Client: The target is a DNA polymerase beta domain protein region from the TACK group.

Target sequence: MGELRRLAQELGAVVYLFGSYARGDFVLDSDVDIVVVSKRFEGVGYLDRVAAVRALLPPDIGFDVIALTPGEFEERLGSSFYKEISKYWIKIEP

Starting minibinder sequence: SNFSLEELAKGLYDAIMKLNASDEPVKAVEEAKSKAEREGNTTNIRVFSAALSAAKDGDKPLAQSIITNAFFKLFGNNFEKAREFARRQ

Structure prediction before any mutation:
Amino acid sequence: MGELRRLAQELGAVVYLFGSYARGDFVLDSDVDIVVVSKRFEGVGYLDRVAAVRALLPPDIGFDVIALTPGEFEERLGSSFYKEISKYWIKIEP
Amino acid sequence: SNFSLEELAKGLYDAIMKLNASDEPVKAVEEAKSKAEREGNTTNIRVFSAALSAAKDGDKPLAQSIITNAFFKLFGNNFEKAREFARRQ
Repeated sequence: MGELRRLAQELGAVVYLFGSYARGDFVLDSDVDIVVVSKRFEGVGYLDRVAAVRALLPPDIGFDVIALTPGEFEERLGSSFYKEISKYWIKIEP
Repeated sequence: SNFSLEELAKGLYDAIMKLNASDEPVKAVEEAKSKAEREGNTTNIRVFSAALSAAKDGDKPLAQSIITNAFFKLFGNNFEKAREFARRQ
């Protein structure tokens, strides 16, 4: 949690935790699933977005990162994936 | 089949670059999956099948995330090694 708050602060981002860590049914080796929403991703290629996020996270923890601009996030909220995870995700703001 | 780290990583990297540039994400992922099928690359077929499902739902960023995260995981989530590999391509 402290690492994700620091990430949000560093990128001016909102971070949404989902998957097993948000539901509380994770095991030791579970990946940490996050959506990172930041204006700083505008005009940035997707690989570079993910690299920027991972540079701010512990390298020894498995993270599955979805990196979106605010516009991309808004456009996707109606999708089945986001409808499902939004039922239980944990929102982390700067 | 047994593919080297380099072979797996190249397949994922090429798909990332094409998907990122594509206005037709379903087509881009289908092409990557078809290539992996012709090569017998069952590891990458699984990744591309999941990404294809996301692309068919209209979620390009999710499809990108699936492939990109698989790419980084090949390097033990070591972004420095993954970036070095990408620079050599």

Consultant: All the structures and effects here are model predictions, untested by experiment.

Client: Would the mutation D59V make the binder better?

Consultant: Probably not; it looks worse. In the starting baseline, binder loop residue D59 forms a salt bridge with target R76. Valine has no charge to offer, which may explain why the variant cannot be placed reliably on the target.

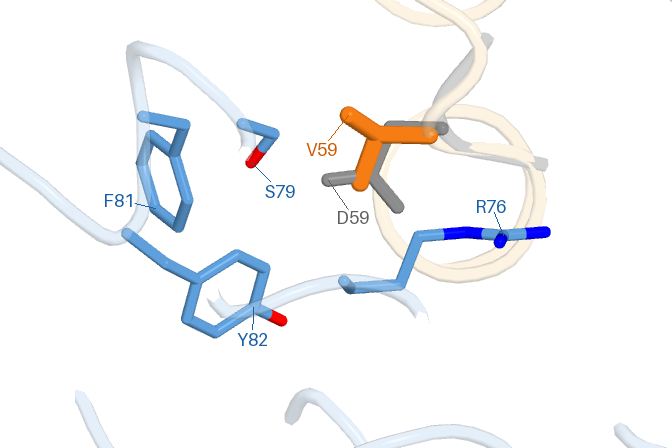
D59V overlaid on the baseline pose near target R76 and F81, with the old side chain gray, the new one orange and target residues blue. Throughout, dashed lines are the polar contacts of just the one model drawn; the text goes by what most predictions agree on, which may be fewer bonds.

Client: Briefly, how does D59Q change binding?

Consultant: It erodes predicted binding, and the pose is again uncertain. Glutamine is polar but neutral, so both replacements suggest that target R76 favors a negative charge here.

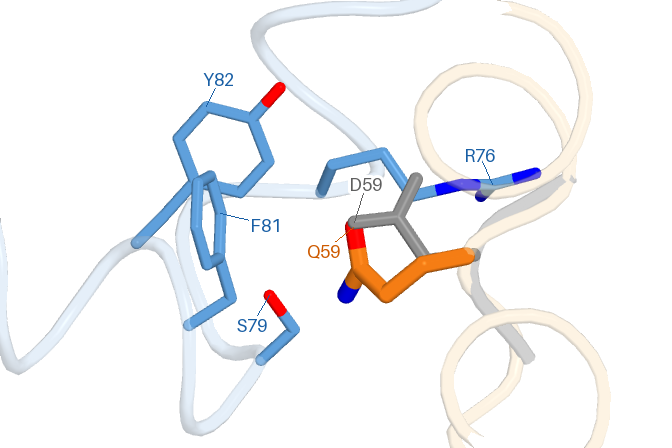
D59Q overlaid on the baseline pose near target R76, F81 and Y82.

Client: Could you say whether T68Y is a favorable change?

Consultant: No, it is predicted to be unfavorable. T68, on binder helix 4, nestles against target Y46, L47 and V50. No dependable pose emerges with tyrosine, whose ring is probably too large for that space.

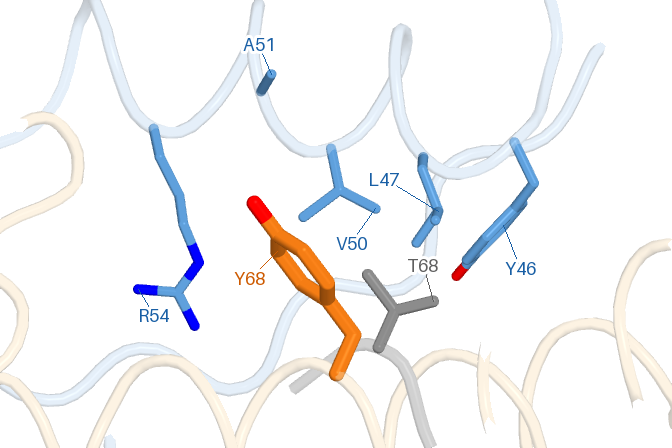
T68Y beside target Y46, L47 and V50.

Client: Good or bad for binding: N69M with G76F?

Consultant: Bad, by prediction. On binder helix 4, N69 hydrogen-bonds to target R54 and the V65 backbone, while binder loop residue G76 only grazes target P59. The variant has no clear placement. Methionine cannot replace those bonds, but the two mutations' effects cannot be separated.

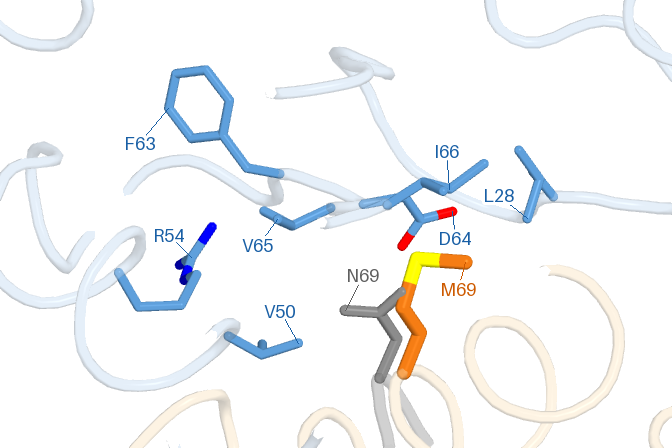
N69M among target R54, D64 and V65.

Client: Is it correct that the R83M variant outperforms the baseline?

Consultant: Yes, by a large predicted margin. On binder helix 5, both side chains touch target A51, whose methyl group plausibly suits methionine better than charged arginine. Elsewhere, binder M17 gains contact with target L47, and binder N20 gains a hydrogen bond to the target's Y46 backbone. R83M joins the baseline.

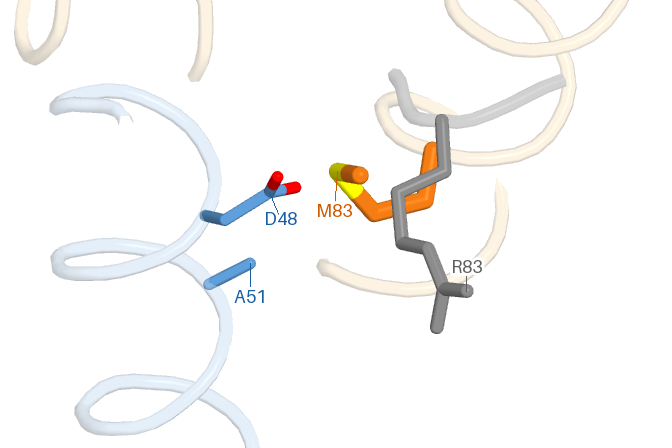
R83M next to target D48 and A51.

Client: Would S65M improve on that?

Consultant: Probably not; it looks far worse. S65, on binder helix 4, touches target Y46 and I66 and hydrogen-bonds to the V65 backbone. Methionine lies against target D64, V65 and I66 without that bond. Binder N20 and G58 also lose their hydrogen bonds to the target, suggesting that the bulk shifts the binder.

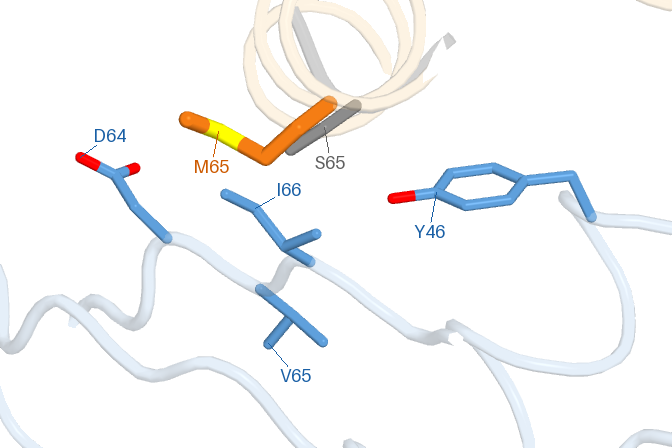
S65M with target Y46, D64, V65 and I66.

Client: What does F71S do to binding?

Consultant: It sharply weakens modelled binding. F71, on binder helix 4, rests against target L47. Small, polar serine probably leaves that leucine poorly covered, and no convincing pose remains.

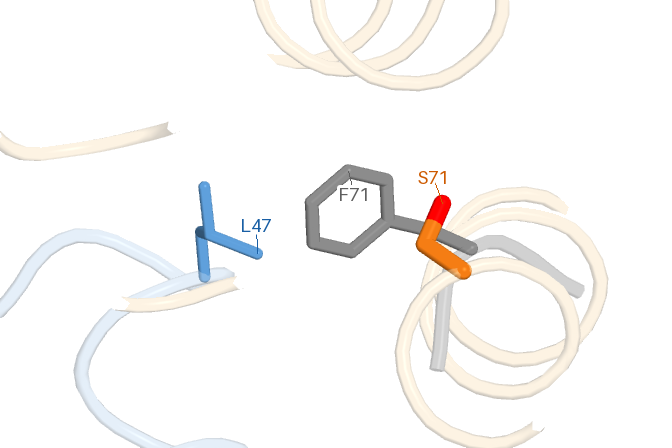
F71S opposite target L47.

Client: Is M17Y together with Q64W favorable?

Consultant: No, the prediction is strongly unfavorable. In the baseline, M17 on binder helix 1 meets target L47, and Q64 on helix 4 meets target Y46. The variant's placement is unreliable. The large rings may crowd this patch, though either alone could be responsible.

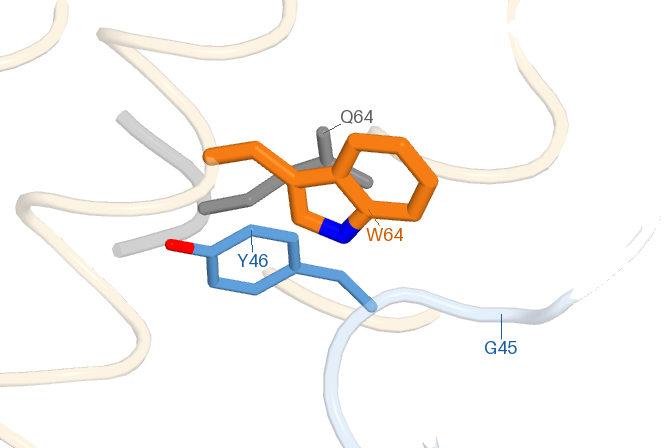
Q64W near target G45 and Y46.

Client: Good or bad for binding: P61I with Q64L?

Consultant: Good, the predictions say. Both sit on binder helix 4. P61 touches target L68, whereas isoleucine also reaches Y46, E72 and R76. Leucine keeps glutamine's contact with target Y46. Added nonpolar packing may outweigh the loss of binder G58's backbone hydrogen bond to target R76, but neither mutation can be credited alone. Both carry forward.

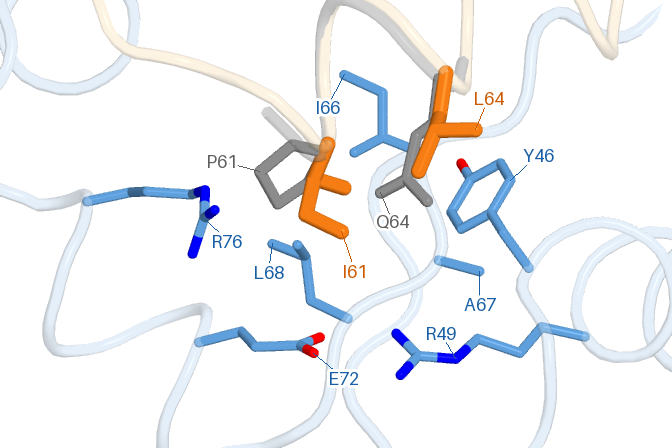
P61I and Q64L facing target Y46, L68, E72 and R76.

Client: Is it correct to say that F79V beats this baseline?

Consultant: Yes, it is predicted to bind better, and it is kept. On binder helix 5, F79 contacts target R54 and A55, while valine contacts A51 and R54. The smaller side chain may fit more comfortably against that target helix.

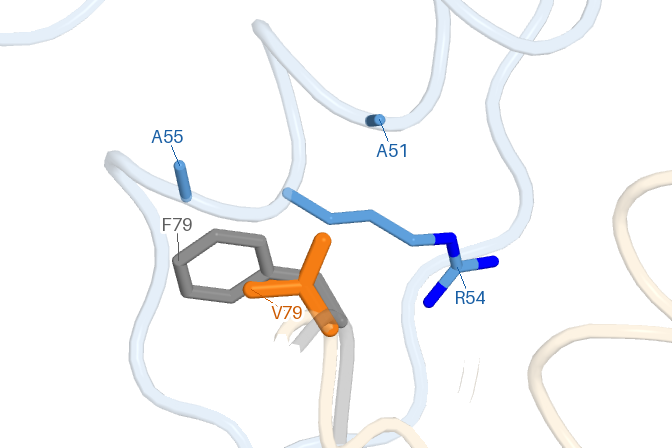
F79V alongside target A51, R54 and A55.

Client: Would G76W make the binder better?

Consultant: Probably not; it looks unchanged. Glycine and tryptophan alike merely brush target P59 from this binder loop, so the ring apparently finds little to grip. The baseline keeps glycine.

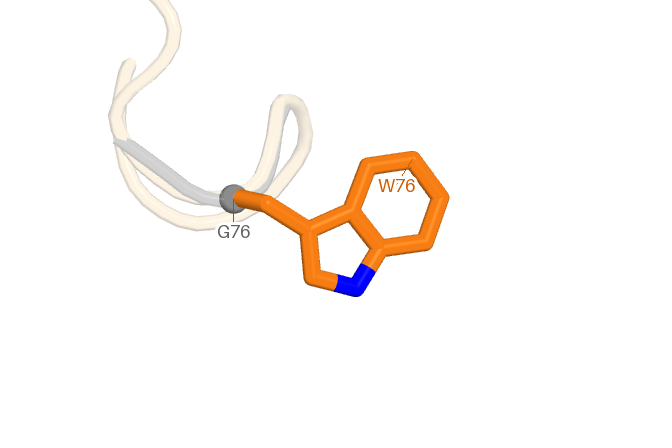
G76W, with no target residue close enough to draw.

Client: How does M83W affect binding?

Consultant: It lowers predicted binding. In the current baseline, binder M83 lies against target L47 and A51. Tryptophan only skims target D48, and binder S65 loses its hydrogen bond to the target's V65 backbone. A flexible nonpolar chain seems to fit better than a broad ring or a charge.

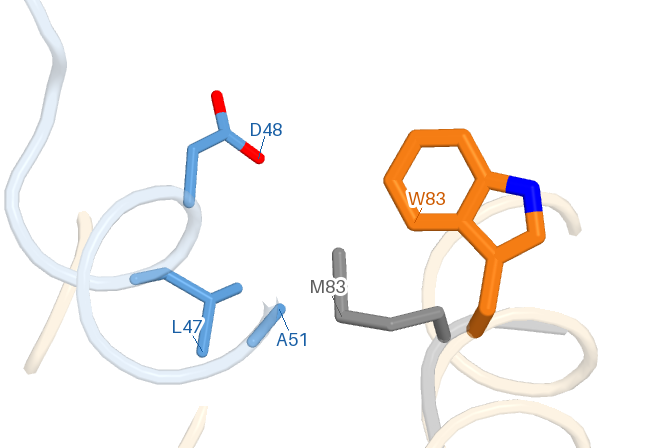
M83W near target L47, D48 and A51.

Client: Could you say whether S65F plus F71W is favorable?

Consultant: No, it is computed to be highly unfavorable. Binder W71 still meets target L47. Binder F65 touches target D64, V65 and I66 but lacks serine's hydrogen bond, and binder I61, L62 and T68 lose some packing. The resemblance to S65M points toward position 65, without clearing F71W.

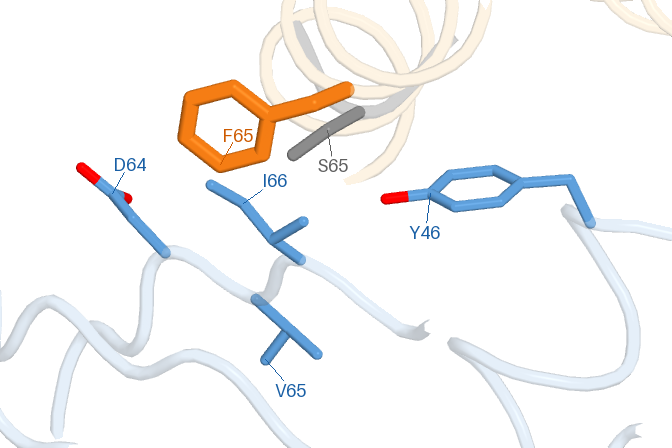
S65F with target Y46, D64, V65 and I66.

Client: Good or bad for binding: N44L?

Consultant: Neither, as modelled. At this position on binder helix 3, neither asparagine nor leucine makes lasting contact with the target, which probably explains the result. The baseline stands.

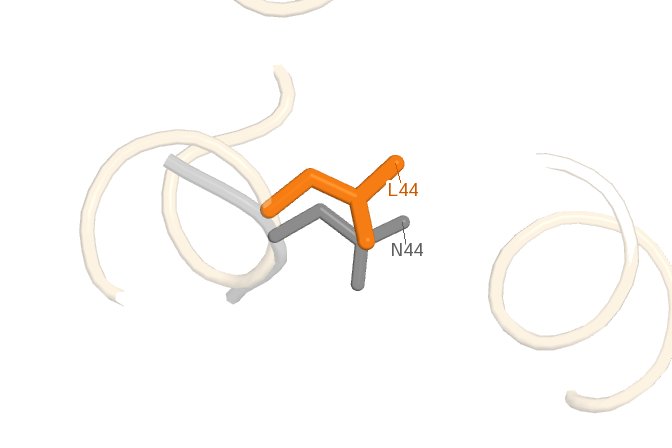
N44L, with no target residue near enough to show.

Client: Is it correct that S53K outperforms the baseline?

Consultant: No, predicted performance is on par. Binder S53, also on helix 3, has no consistent target contact, and lysine finds no steady partner there for its charge. Serine stays.

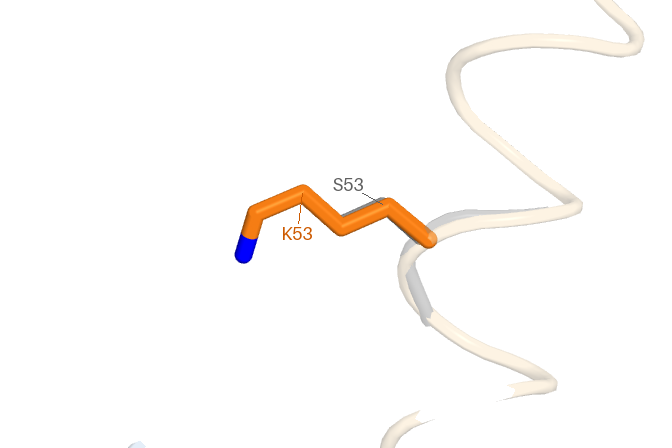
S53K, with no target residue within drawing range.

Client: Would D59N with N77H make the binder better?

Consultant: Probably not; it looks worse. Both are binder loop positions. N59 still touches target R76 but loses the salt bridge, and binder I61 loses contact with that arginine. H77 retains the hydrogen bond to target R54 and adds contact with G62. Lost charge is the likelier cause, given D59V and D59Q, though N77H may contribute.

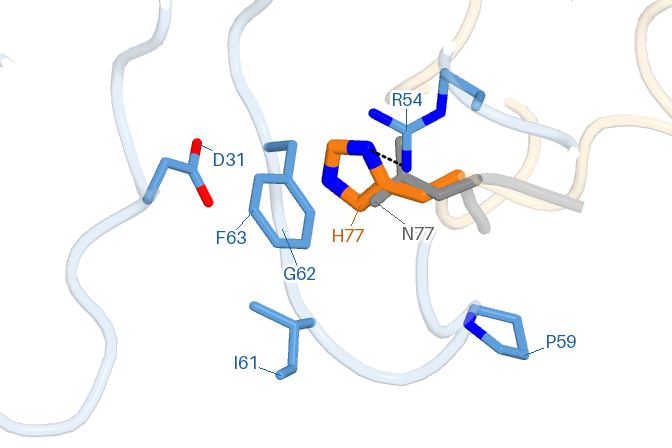
N77H near target R54, P59 and G62.

Client: Which design ranks best overall?

Consultant: The one carrying P61I, Q64L, F79V and R83M. It has a confidently modelled interface and is predicted to bind far better than the start.

Its sequence: SNFSLEELAKGLYDAIMKLNASDEPVKAVEEAKSKAEREGNTTNIRVFSAALSAAKDGDKILALSIITNAFFKLFGNNVEKAMEFARRQ

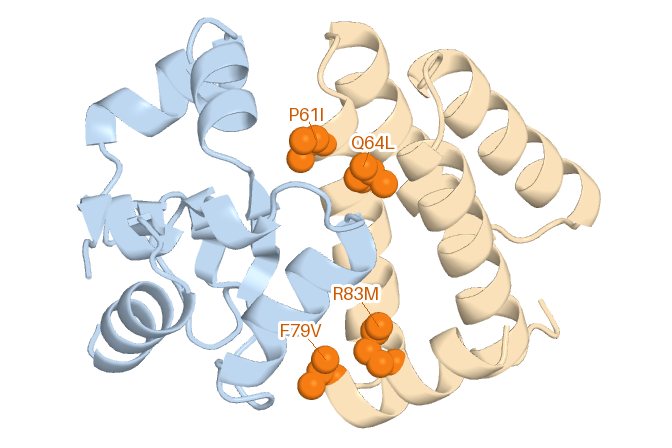
The whole final complex, with the target pale blue, the binder pale orange and side chains that differ from the start as orange spheres.

Client: What does this target want from a binder?

Consultant: The predictions favor close, largely nonpolar packing over target Y46, L47, V50 and A51. Binder helix 4 supplies much of it through I61, L64, compact T68 and aromatic F71 and F72, while L62 covers target I66 and F81. Binder Y13, I16 and M17 gather around target L47, and small V79 and flexible M83 suit the surface around target A51.

They also favor matched polar partners. Keep an acid at binder 59 for target R76, and a small hydrogen-bond donor at 65 for the target's V65 backbone. Binder N69 and N77 hydrogen-bond to target R54, and binder K73 pairs with target D31 and D64, though no variant isolates their contributions.

Avoid neutralizing binder position 59, shrinking 71 to serine, or putting bulky side chains at 65 and 68 or tryptophan at 83. The single mutations at binder 44, 53 and 76, which scarcely engage the target, bring no predicted gain.